# Design review: a two-helix minibinder against a putative pre-16S rRNA nuclease

A lone histidine sits among the largely nonpolar helical residues of the site addressed on this target, a putative pre-16S rRNA nuclease from Peptostreptococcaceae. The site continues across a short strand to a loop rich in leucine and methionine.

Target sequence, possibly one domain of the protein: MRRILGLDIGDKRIGIAVSDLLGMMAQPLYTLTRKSTKEAINEIAEIIQKEDIKQVVVGLPKNMDSSEGIQAKRTRDFSQLLLEKTNSNIEIIYCDERLTSKMARQSLSHMKLAKAKEKKLIDTAAAVHILQGYLDSKK

Starting binder, 67 residues: FSGLSEGEREELRRFLEKSLRQLDRTIMFLREVIGAVKSREAKRIFSRMKQQNDAAAEQVIRALEGL

Structure prediction before any mutation:
């Protein structure tokens, strides 16, 4: 019924996906290049308003031992700012995507993806994967 | 679909056509991702996801043909 948003939050880029109207398939939206935290929050809040989103699934980059490092803290900090911008009208759902997201990015870091377009493609794909994992878990 | 009014059939047709366009865009996106990743495991994950979208698209096409 309502669309669900999926986010792969990084320091430089945020991959964005959205669910279909049946809540079954994750769809790619785009990758946002971060200029500032404030501008990124505003852009995502606009998507949330436009698509009437109430649930945001966020990939949480934990270490393989389940501990949370600096990237996980940055992810939670960004999500808190998003909650504040949306007047807490959304629910943030964290998904542990340590294996798949890390592996996809490691594949990219081996240079054959030097172009910015390919980096954005993979960030969007990570968001799609995160969101699809959440959608599948509700089946 | 014989139990639907003409208005209900047209509404369903529009929904299915929109769903098919979205599935087609996602399928093309996943093909591009599969071609770009180098990890065998990443290729498998996104290929499985593409197969799911392919199957959904086929079901939508069959439903449209039944209208």
């Amino acid at each position: 019924m309502r669309r669900i948003l999926g986010l792969d939050i990084g320091d430089k880029r945020i991959g964005i996906a959205v669910s279909d109207l049946l809540g079954m398939m994750a769809q790619p939206l785009y990758t946002l290049t971060r200029k500032s935290t404030k501008e990124a929050i505003n852009e995502i809040a606009e998507i949330i308003q436009k698509e009437d989103i109430k649930q945001v699934v966020v990939g949480l980059p934990k270490n393989m031992d389940s501990s949370e490092g600096i990237q996980a803290k940055r992810t939670r900090d960004f999500s808190q700012l998003l909650l504040e911008k949306t007047n807490s009208n959304i629910e943030i759902i964290y998904c542990d995507e340590r294996l798949t997201s890390k592996m996809a990015r490691q594949s990219l870091s081996h240079m054959k993806l030097a172009k910015a377009k390919e980096k954005k493609l993979i960030d969007t794909a990570a968001a799609v994967h995160i969101l699809q994992g959440y959608l599948d878990s509700k089946k | 679909f014989s139990g639907l009014s003409e208005g209900e059939r047209e509404e369903l047709r529009r929904f299915l056509e929109k769903s098919l366009r979205q599935l087609d865009r996602t399928i093309m996106f996943l093909r591009e991702v599969i071609g770009a990743v180098k990890s065998r495991e990443a290729k498998r994950i996104f290929s499985r996801m593409k197969q799911q979208n392919d199957a959904a698209a086929e079901q939508v096409i069959r439903a449209l043909e039944g209208l």

All structures and binding outcomes described here were computed predictions, and none was measured in an experiment.

In the starting model, the binder's first helix laid F15 against target L21 and L22, and F29 among target P28, L121, T124 and A125. Its second helix brought F46 and M49 to the target histidine, H129, and gathered Q52, N53 and A56 around target M25. Each candidate was made from the best design so far and compared with it.

## 1. M49I

Binder M49, in the second helix, rested against target H129 and Q132. Changing it to isoleucine improved predicted binding, and the mutation was carried forward.

I49 kept the same partners, while binder Q52 gained a hydrogen bond to target D136. The shorter, branched side chain may have filled the space with less flexibility to lose on binding.

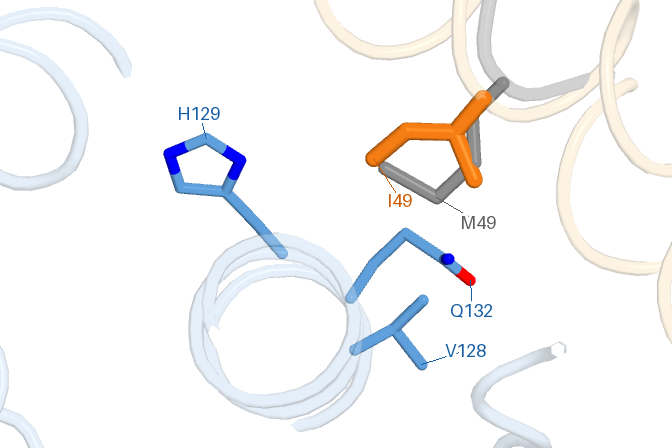
M49I beside target V128, H129 and Q132, with the old side chain in gray, the new one in orange and target residues in blue. The close-ups each come from a single predicted structure, whose polar contacts are dashed; only those that persist from model to model count as bonds in the text.

## 2. Q22E and E41R

Binder Q22, in the first helix, hydrogen-bonded to target Q27, while binder E41, in the second, had no consistent partner at this stage. The pair of mutations was expected to enhance affinity, and both were kept.

E22 retained the bond to target Q27, formed a salt bridge with target R3 and hydrogen-bonded to the backbone of target L21. Binder R41 lay against target M103, and binder K18 and L23 picked up target L21 and M25, respectively. Charge pairing with R3 was a plausible cause, although neither mutation was tested alone.

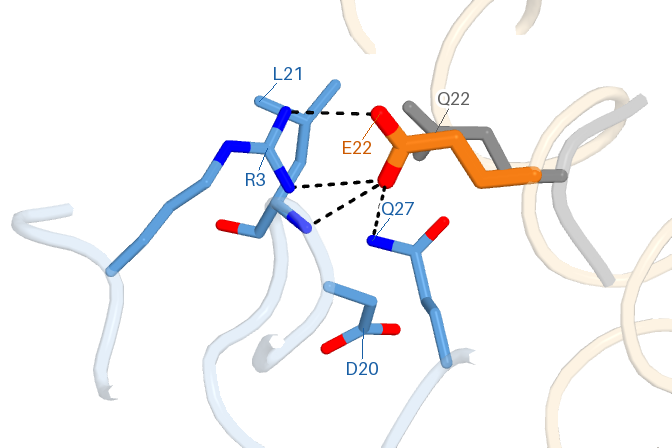
Q22E with target R3, D20, L21 and Q27.

## 3. N53Y

Binder N53 sat against M25 in the target's loop. A tyrosine there was predicted to be strongly deleterious.

Y53 still touched M25 and added hydrogen bonds to target Q132 and the backbone of target A26. However, binder I45 and F46 lost target H129, and binder I49 lost Q132. The large ring probably made its new bonds at the cost of packing along the second helix.

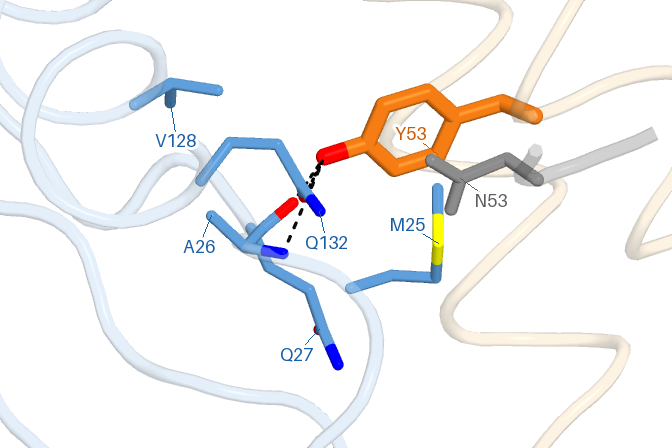
N53Y among target M25, A26, Q27, V128 and Q132.

## 4. I45H

Binder I45 leaned on target H129 in the best design so far. Replacing it with histidine reduced predicted binding.

H45 remained against H129, but binder I49 lost its contact with that residue. New contacts from binder A36 to target M111 and from binder S39 to target S107 evidently did not compensate. A polar ring may have fitted beside the target histidine less well than an aliphatic side chain.

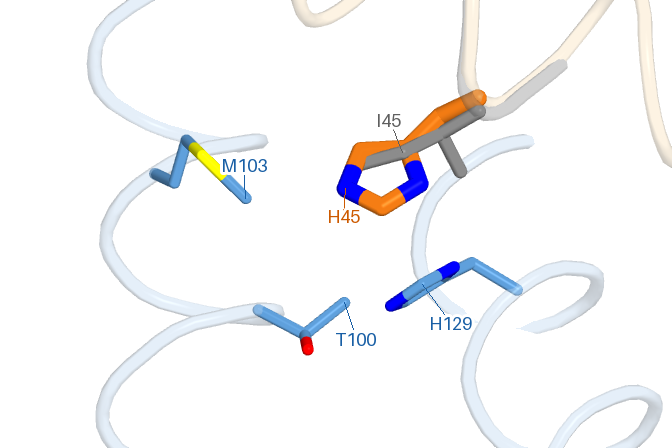
I45H with target T100, M103 and H129.

## 5. R41W

This candidate put tryptophan in place of binder R41, which touched target M103. The mutation was predicted to be neutral, and arginine stayed.

W41 lay against target L99 and K102 instead. One contact patch may simply have substituted for another, which suggested that a positive charge was not essential here.

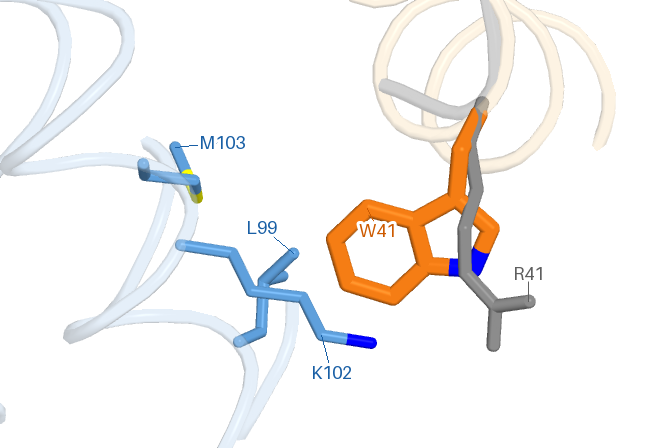
R41W near target L99, K102 and M103.

## 6. F15L, E22R and A36V

Along the binder's first helix, F15 covered target L21 and L22, E22 engaged target R3, L21 and Q27, and A36 only grazed target M111 and L121. Together the mutations were expected to hurt binding.

V36 reached target L121, but L15 had no lasting contact, and R22 put a positive charge near target R3 in place of the salt bridge. Binder K18 and L23 also left the target's loop. Repulsion and the loss of the aromatic ring could both have contributed.

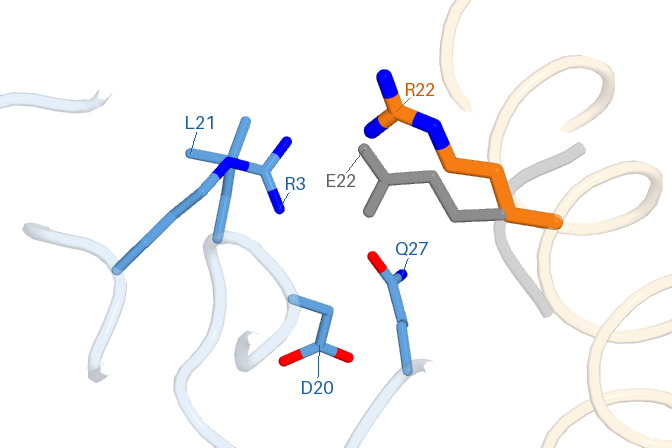
E22R beside target R3, D20, L21 and Q27.

## 7. E22R and R41K

Binder E22, the partner of target R3, became arginine, while binder R41, against target M103, became lysine. Predicted binding was sharply reduced.

K41 preserved the M103 contact. R22 touched target Q27 but lacked the glutamate's hydrogen bonds and faced R3 with a like charge. The charge reversal seemed the likelier cause, given how conservative the other mutation was.

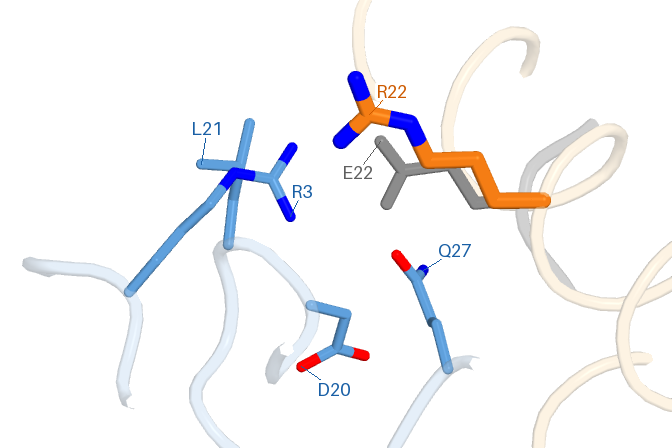
E22R and the surrounding target residues R3, D20, L21 and Q27.

## 8. E22R, I49L and G66R

Before these mutations, binder E22 paired with target R3, binder I49 met target H129 and Q132, and binder G66, near the chain's end, had no regular partner. The combination was expected to reduce affinity greatly.

R22 again sat close to R3, L49 kept the isoleucine's partners, and R66 made no stable contact. Binder F46 lost target H129. Every candidate containing E22R had fared poorly, consistent with repulsion, though the other mutations' shares could not be separated.

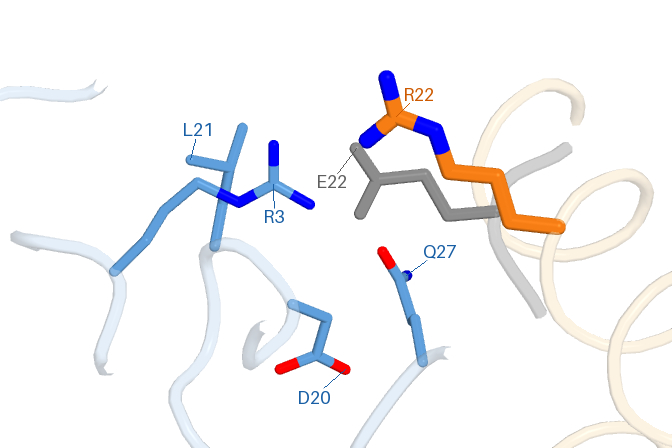
E22R shown with target R3, D20, L21 and Q27.

## 9. K18E, A42L and A56L

Binder K18 touched target L21 and lay near the like-charged target R3. In the binder's second helix, A42 and A56 only brushed target S107 and M25, respectively. The mutations were predicted to be beneficial as a set, and all were carried forward.

L56 nestled against target L22, M24 and M25, and L42 reached target M103. E18 kept the L21 contact without the unfavorable charge near R3. Binder S19 gained target L22, although binder E22 now lay near the acidic target D20. Fuller hydrophobic packing and relief of repulsion at R3 were both plausible reasons, but no mutation could be credited individually.

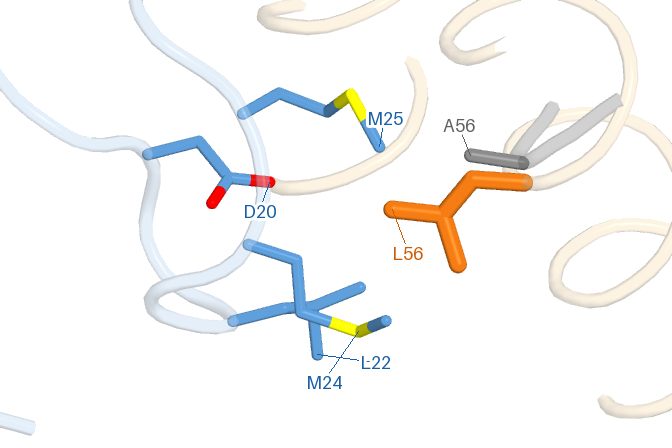
A56L with target D20, L22, M24 and M25.

## 10. E18Q, E22W and R41V

Binder E18 rested on target L21, binder E22 bonded to target R3, L21 and Q27, and binder R41 met target M103. Mutating all three was expected to hurt binding severely.

The candidate could not be placed reliably on the target, so its contacts could not be read. A bulky tryptophan could not have kept the glutamate's salt bridge, which was one possible cause.

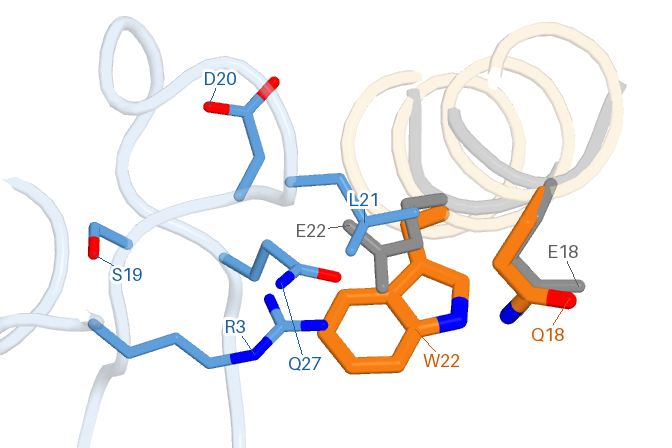
E22W and E18Q, laid onto the earlier design's pose, near target R3, S19, D20, L21 and Q27.

## 11. E22Y

Here binder E22, with its salt bridge to target R3 and hydrogen bonds to target L21 and Q27, was changed alone. Tyrosine greatly reduced predicted binding.

Y22 merely lay against Q27, the binder shifted on the target, and binder I49 lost target H129. This single mutation suggested that the glutamate's polar network helped position the whole binder, although the ring's bulk may also have mattered.

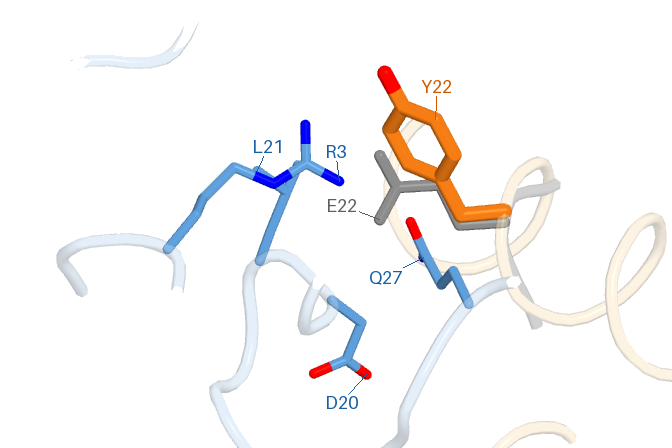
E22Y beside target R3, D20, L21 and Q27.

## 12. T26F and R41F

Binder T26 sat on P28 in the target's strand, and binder R41 on target M103. Phenylalanine at both positions was predicted to be highly deleterious.

F26 spread over target Q27 and P28, F41 met target A104, and the binder moved. Contacts appeared with target E118, I122 and V128, but binder E22 lost its hold on Q27. Since position 41 had tolerated tryptophan, crowding at position 26 seemed the more probable explanation.

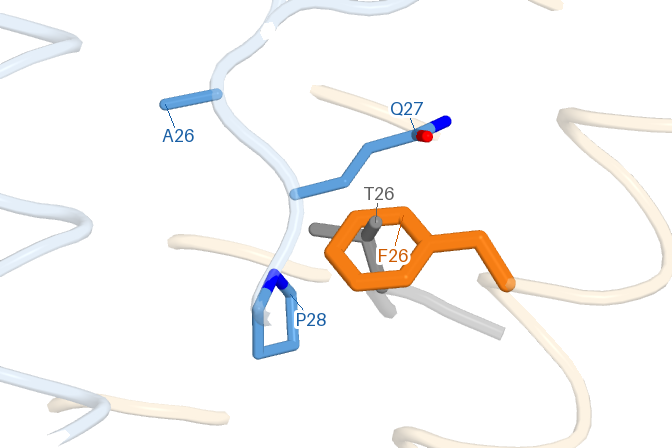
T26F against target A26, Q27 and P28.

## 13. E22Q and L42S

This candidate returned binder E22, paired with target R3, to glutamine, and exchanged binder L42, against target M103, for serine. It was expected to reduce affinity substantially.

Q22 kept the hydrogen bonds to target L21 and Q27 but lacked the salt bridge. S42 traded the M103 contact for a hydrogen bond to target S107. Hydrogen bonding apparently could not make up for the lost charge pair, the lost nonpolar contact, or both.

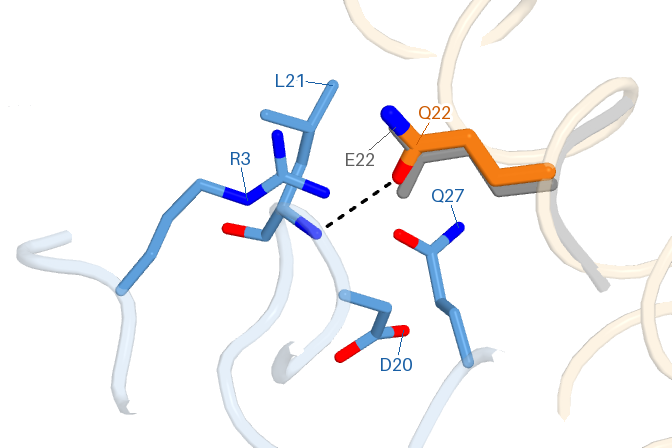
E22Q with target R3, D20, L21 and Q27.

## 14. R41Y and I49K

Binder R41 touched target M103, and binder I49 fitted against target H129 and Q132. With tyrosine and lysine in their places, predicted binding was reduced.

Y41 moved to target L99 and K102, as the tolerated tryptophan had. K49 hydrogen-bonded to H129 but left Q132, while binder I45 lost H129 and binder Q52 lost its bond to target D136. A long, charged side chain at position 49 probably unsettled this closely packed patch.

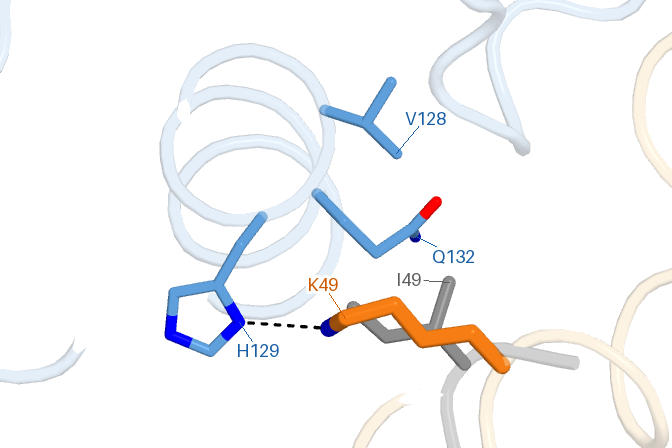
I49K beside target V128, H129 and Q132.

## 15. E22D and R41K

Both mutations conserved charge, at binder E22, which reached target R3, L21 and Q27, and at binder R41, which met target M103. The pair was predicted to be deleterious.

K41 stayed on M103. D22 still hydrogen-bonded to Q27 but engaged neither R3 nor the L21 backbone. Aspartate is one methylene shorter than glutamate, so reach appeared to matter as well as charge, though R41K was never tested alone.

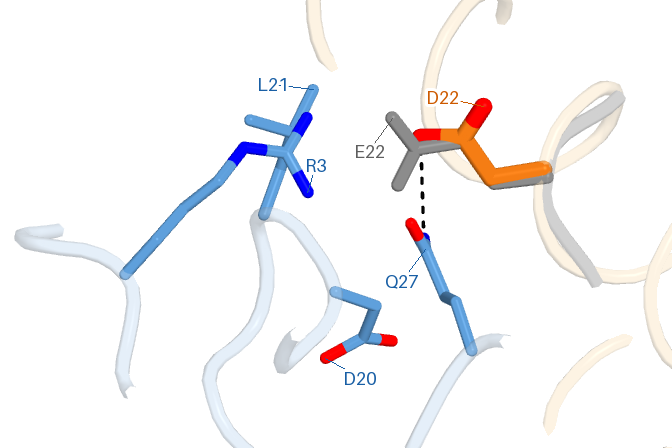
E22D near target R3, D20, L21 and Q27.

## 16. E22V, T26H and V33F

These mutations ran along the binder's first helix, where E22 bonded to target R3, L21 and Q27, T26 touched target P28, and V33 lay against target L121 and A125. They were expected to hurt binding badly.

No trustworthy binding geometry emerged, leaving no contacts to explain the result. Removing the polar network while enlarging two interface residues may have prevented the helix from seating.

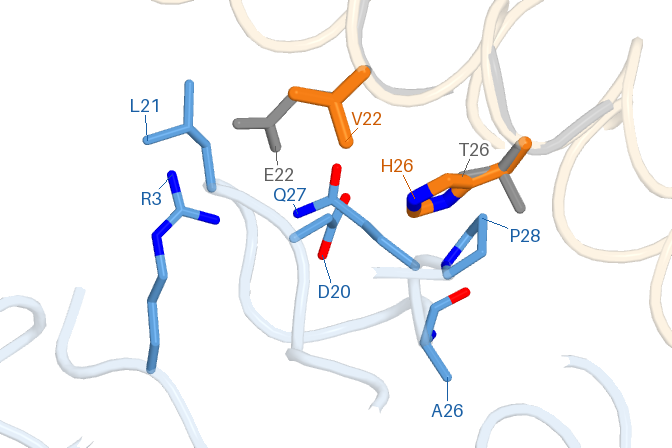
E22V and T26H, laid onto the earlier design's pose, with target R3, D20, L21, A26, Q27 and P28.

## 17. V60I

Binder V60, late in the second helix, made only glancing contact with target L22. With isoleucine, predicted binding was essentially unchanged, and valine was retained.

I60 rested more fully on that leucine, but a little extra nonpolar contact at the edge of the interface was presumably too small to matter.

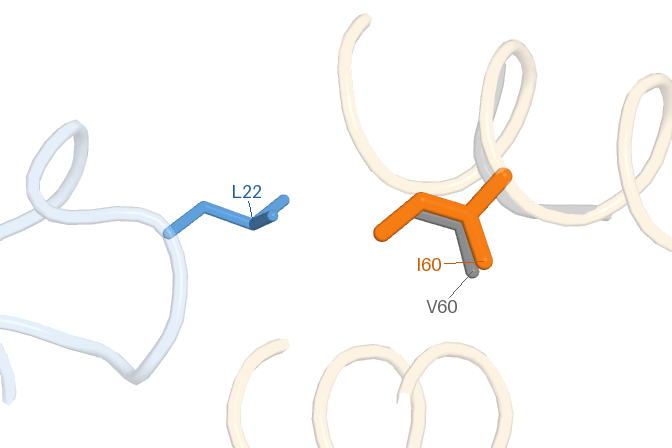
V60I next to target L22.

## 18. A36S

Binder A36, near the end of the first helix, scarcely reached target L121. Serine at this position was predicted to be strongly deleterious.

S36 hydrogen-bonded to target K117, and the binder changed position. Binder T26 gained a hydrogen bond to target Q27 and binder L30 met target P28, while binder E22 lost Q27. The hydroxyl may have favored a poorer alignment, although the contacts did not fully explain so large an effect.

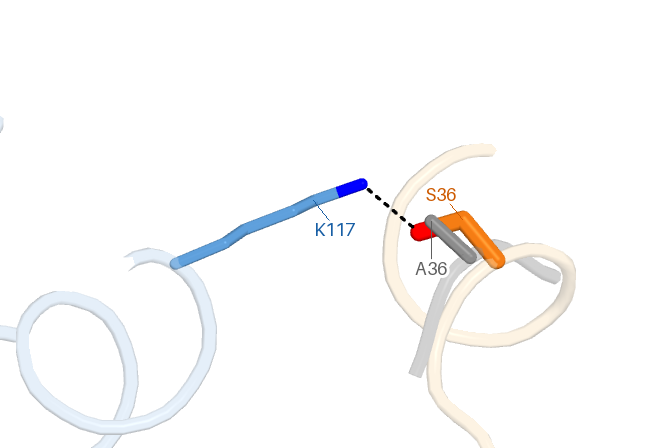
A36S with target K117, the old binder laid onto the new pose.

## The best design and what the target wants

The best design overall was candidate 9, which carried K18E, Q22E, E41R, A42L, M49I and A56L. Its predicted binding was greatly improved over the start, and its interface was modelled with confidence.

Final sequence: FSGLSEGEREELRRFLEESLRELDRTIMFLREVIGAVKSRRLKRIFSRIKQQNDALAEQVIRALEGL

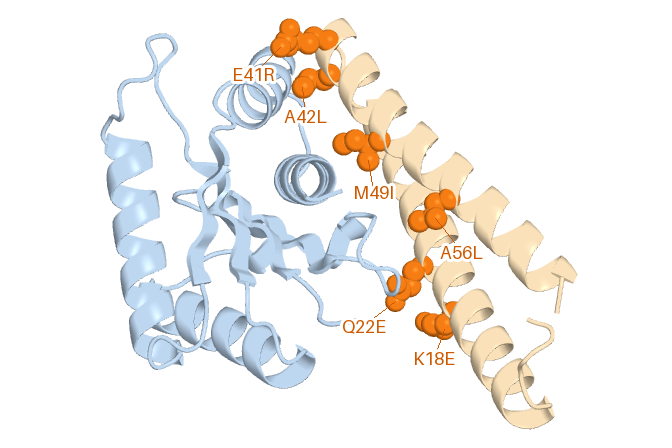
The whole final complex, with the target in pale blue, the binder in pale orange and the side chains that differ from the start as orange spheres.

The predictions favored glutamate at binder position 22, where it had the charge and length to engage target R3, Q27 and the L21 backbone together. Every candidate that replaced it fared worse, although only the tyrosine was tested alone.

Elsewhere they mostly favored nonpolar packing. Binder F15 and L56 covered the target's loop from L21 to M25, and binder L42 met target M103. The two leucines arrived together with binder E18, so their support was shared. Binder I45, F46 and I49 surrounded target H129, with isoleucine preferred over histidine at 45 and over methionine at 49, and nearby binder Q52 bonded to target D136. Binder F29 and V33 covered target L121 and A125, though neither was probed alone. Binder positions 41 and 60 tolerated tryptophan and isoleucine, respectively, without gain.

The predictions argued against tyrosine at binder position 53 and serine at 36. Less directly, through combined mutations, they also disfavored positive charge at 22 or 49 and rings at 26. New hydrogen bonds were repeatedly a poor trade when they came at the expense of existing packing or the binder's alignment.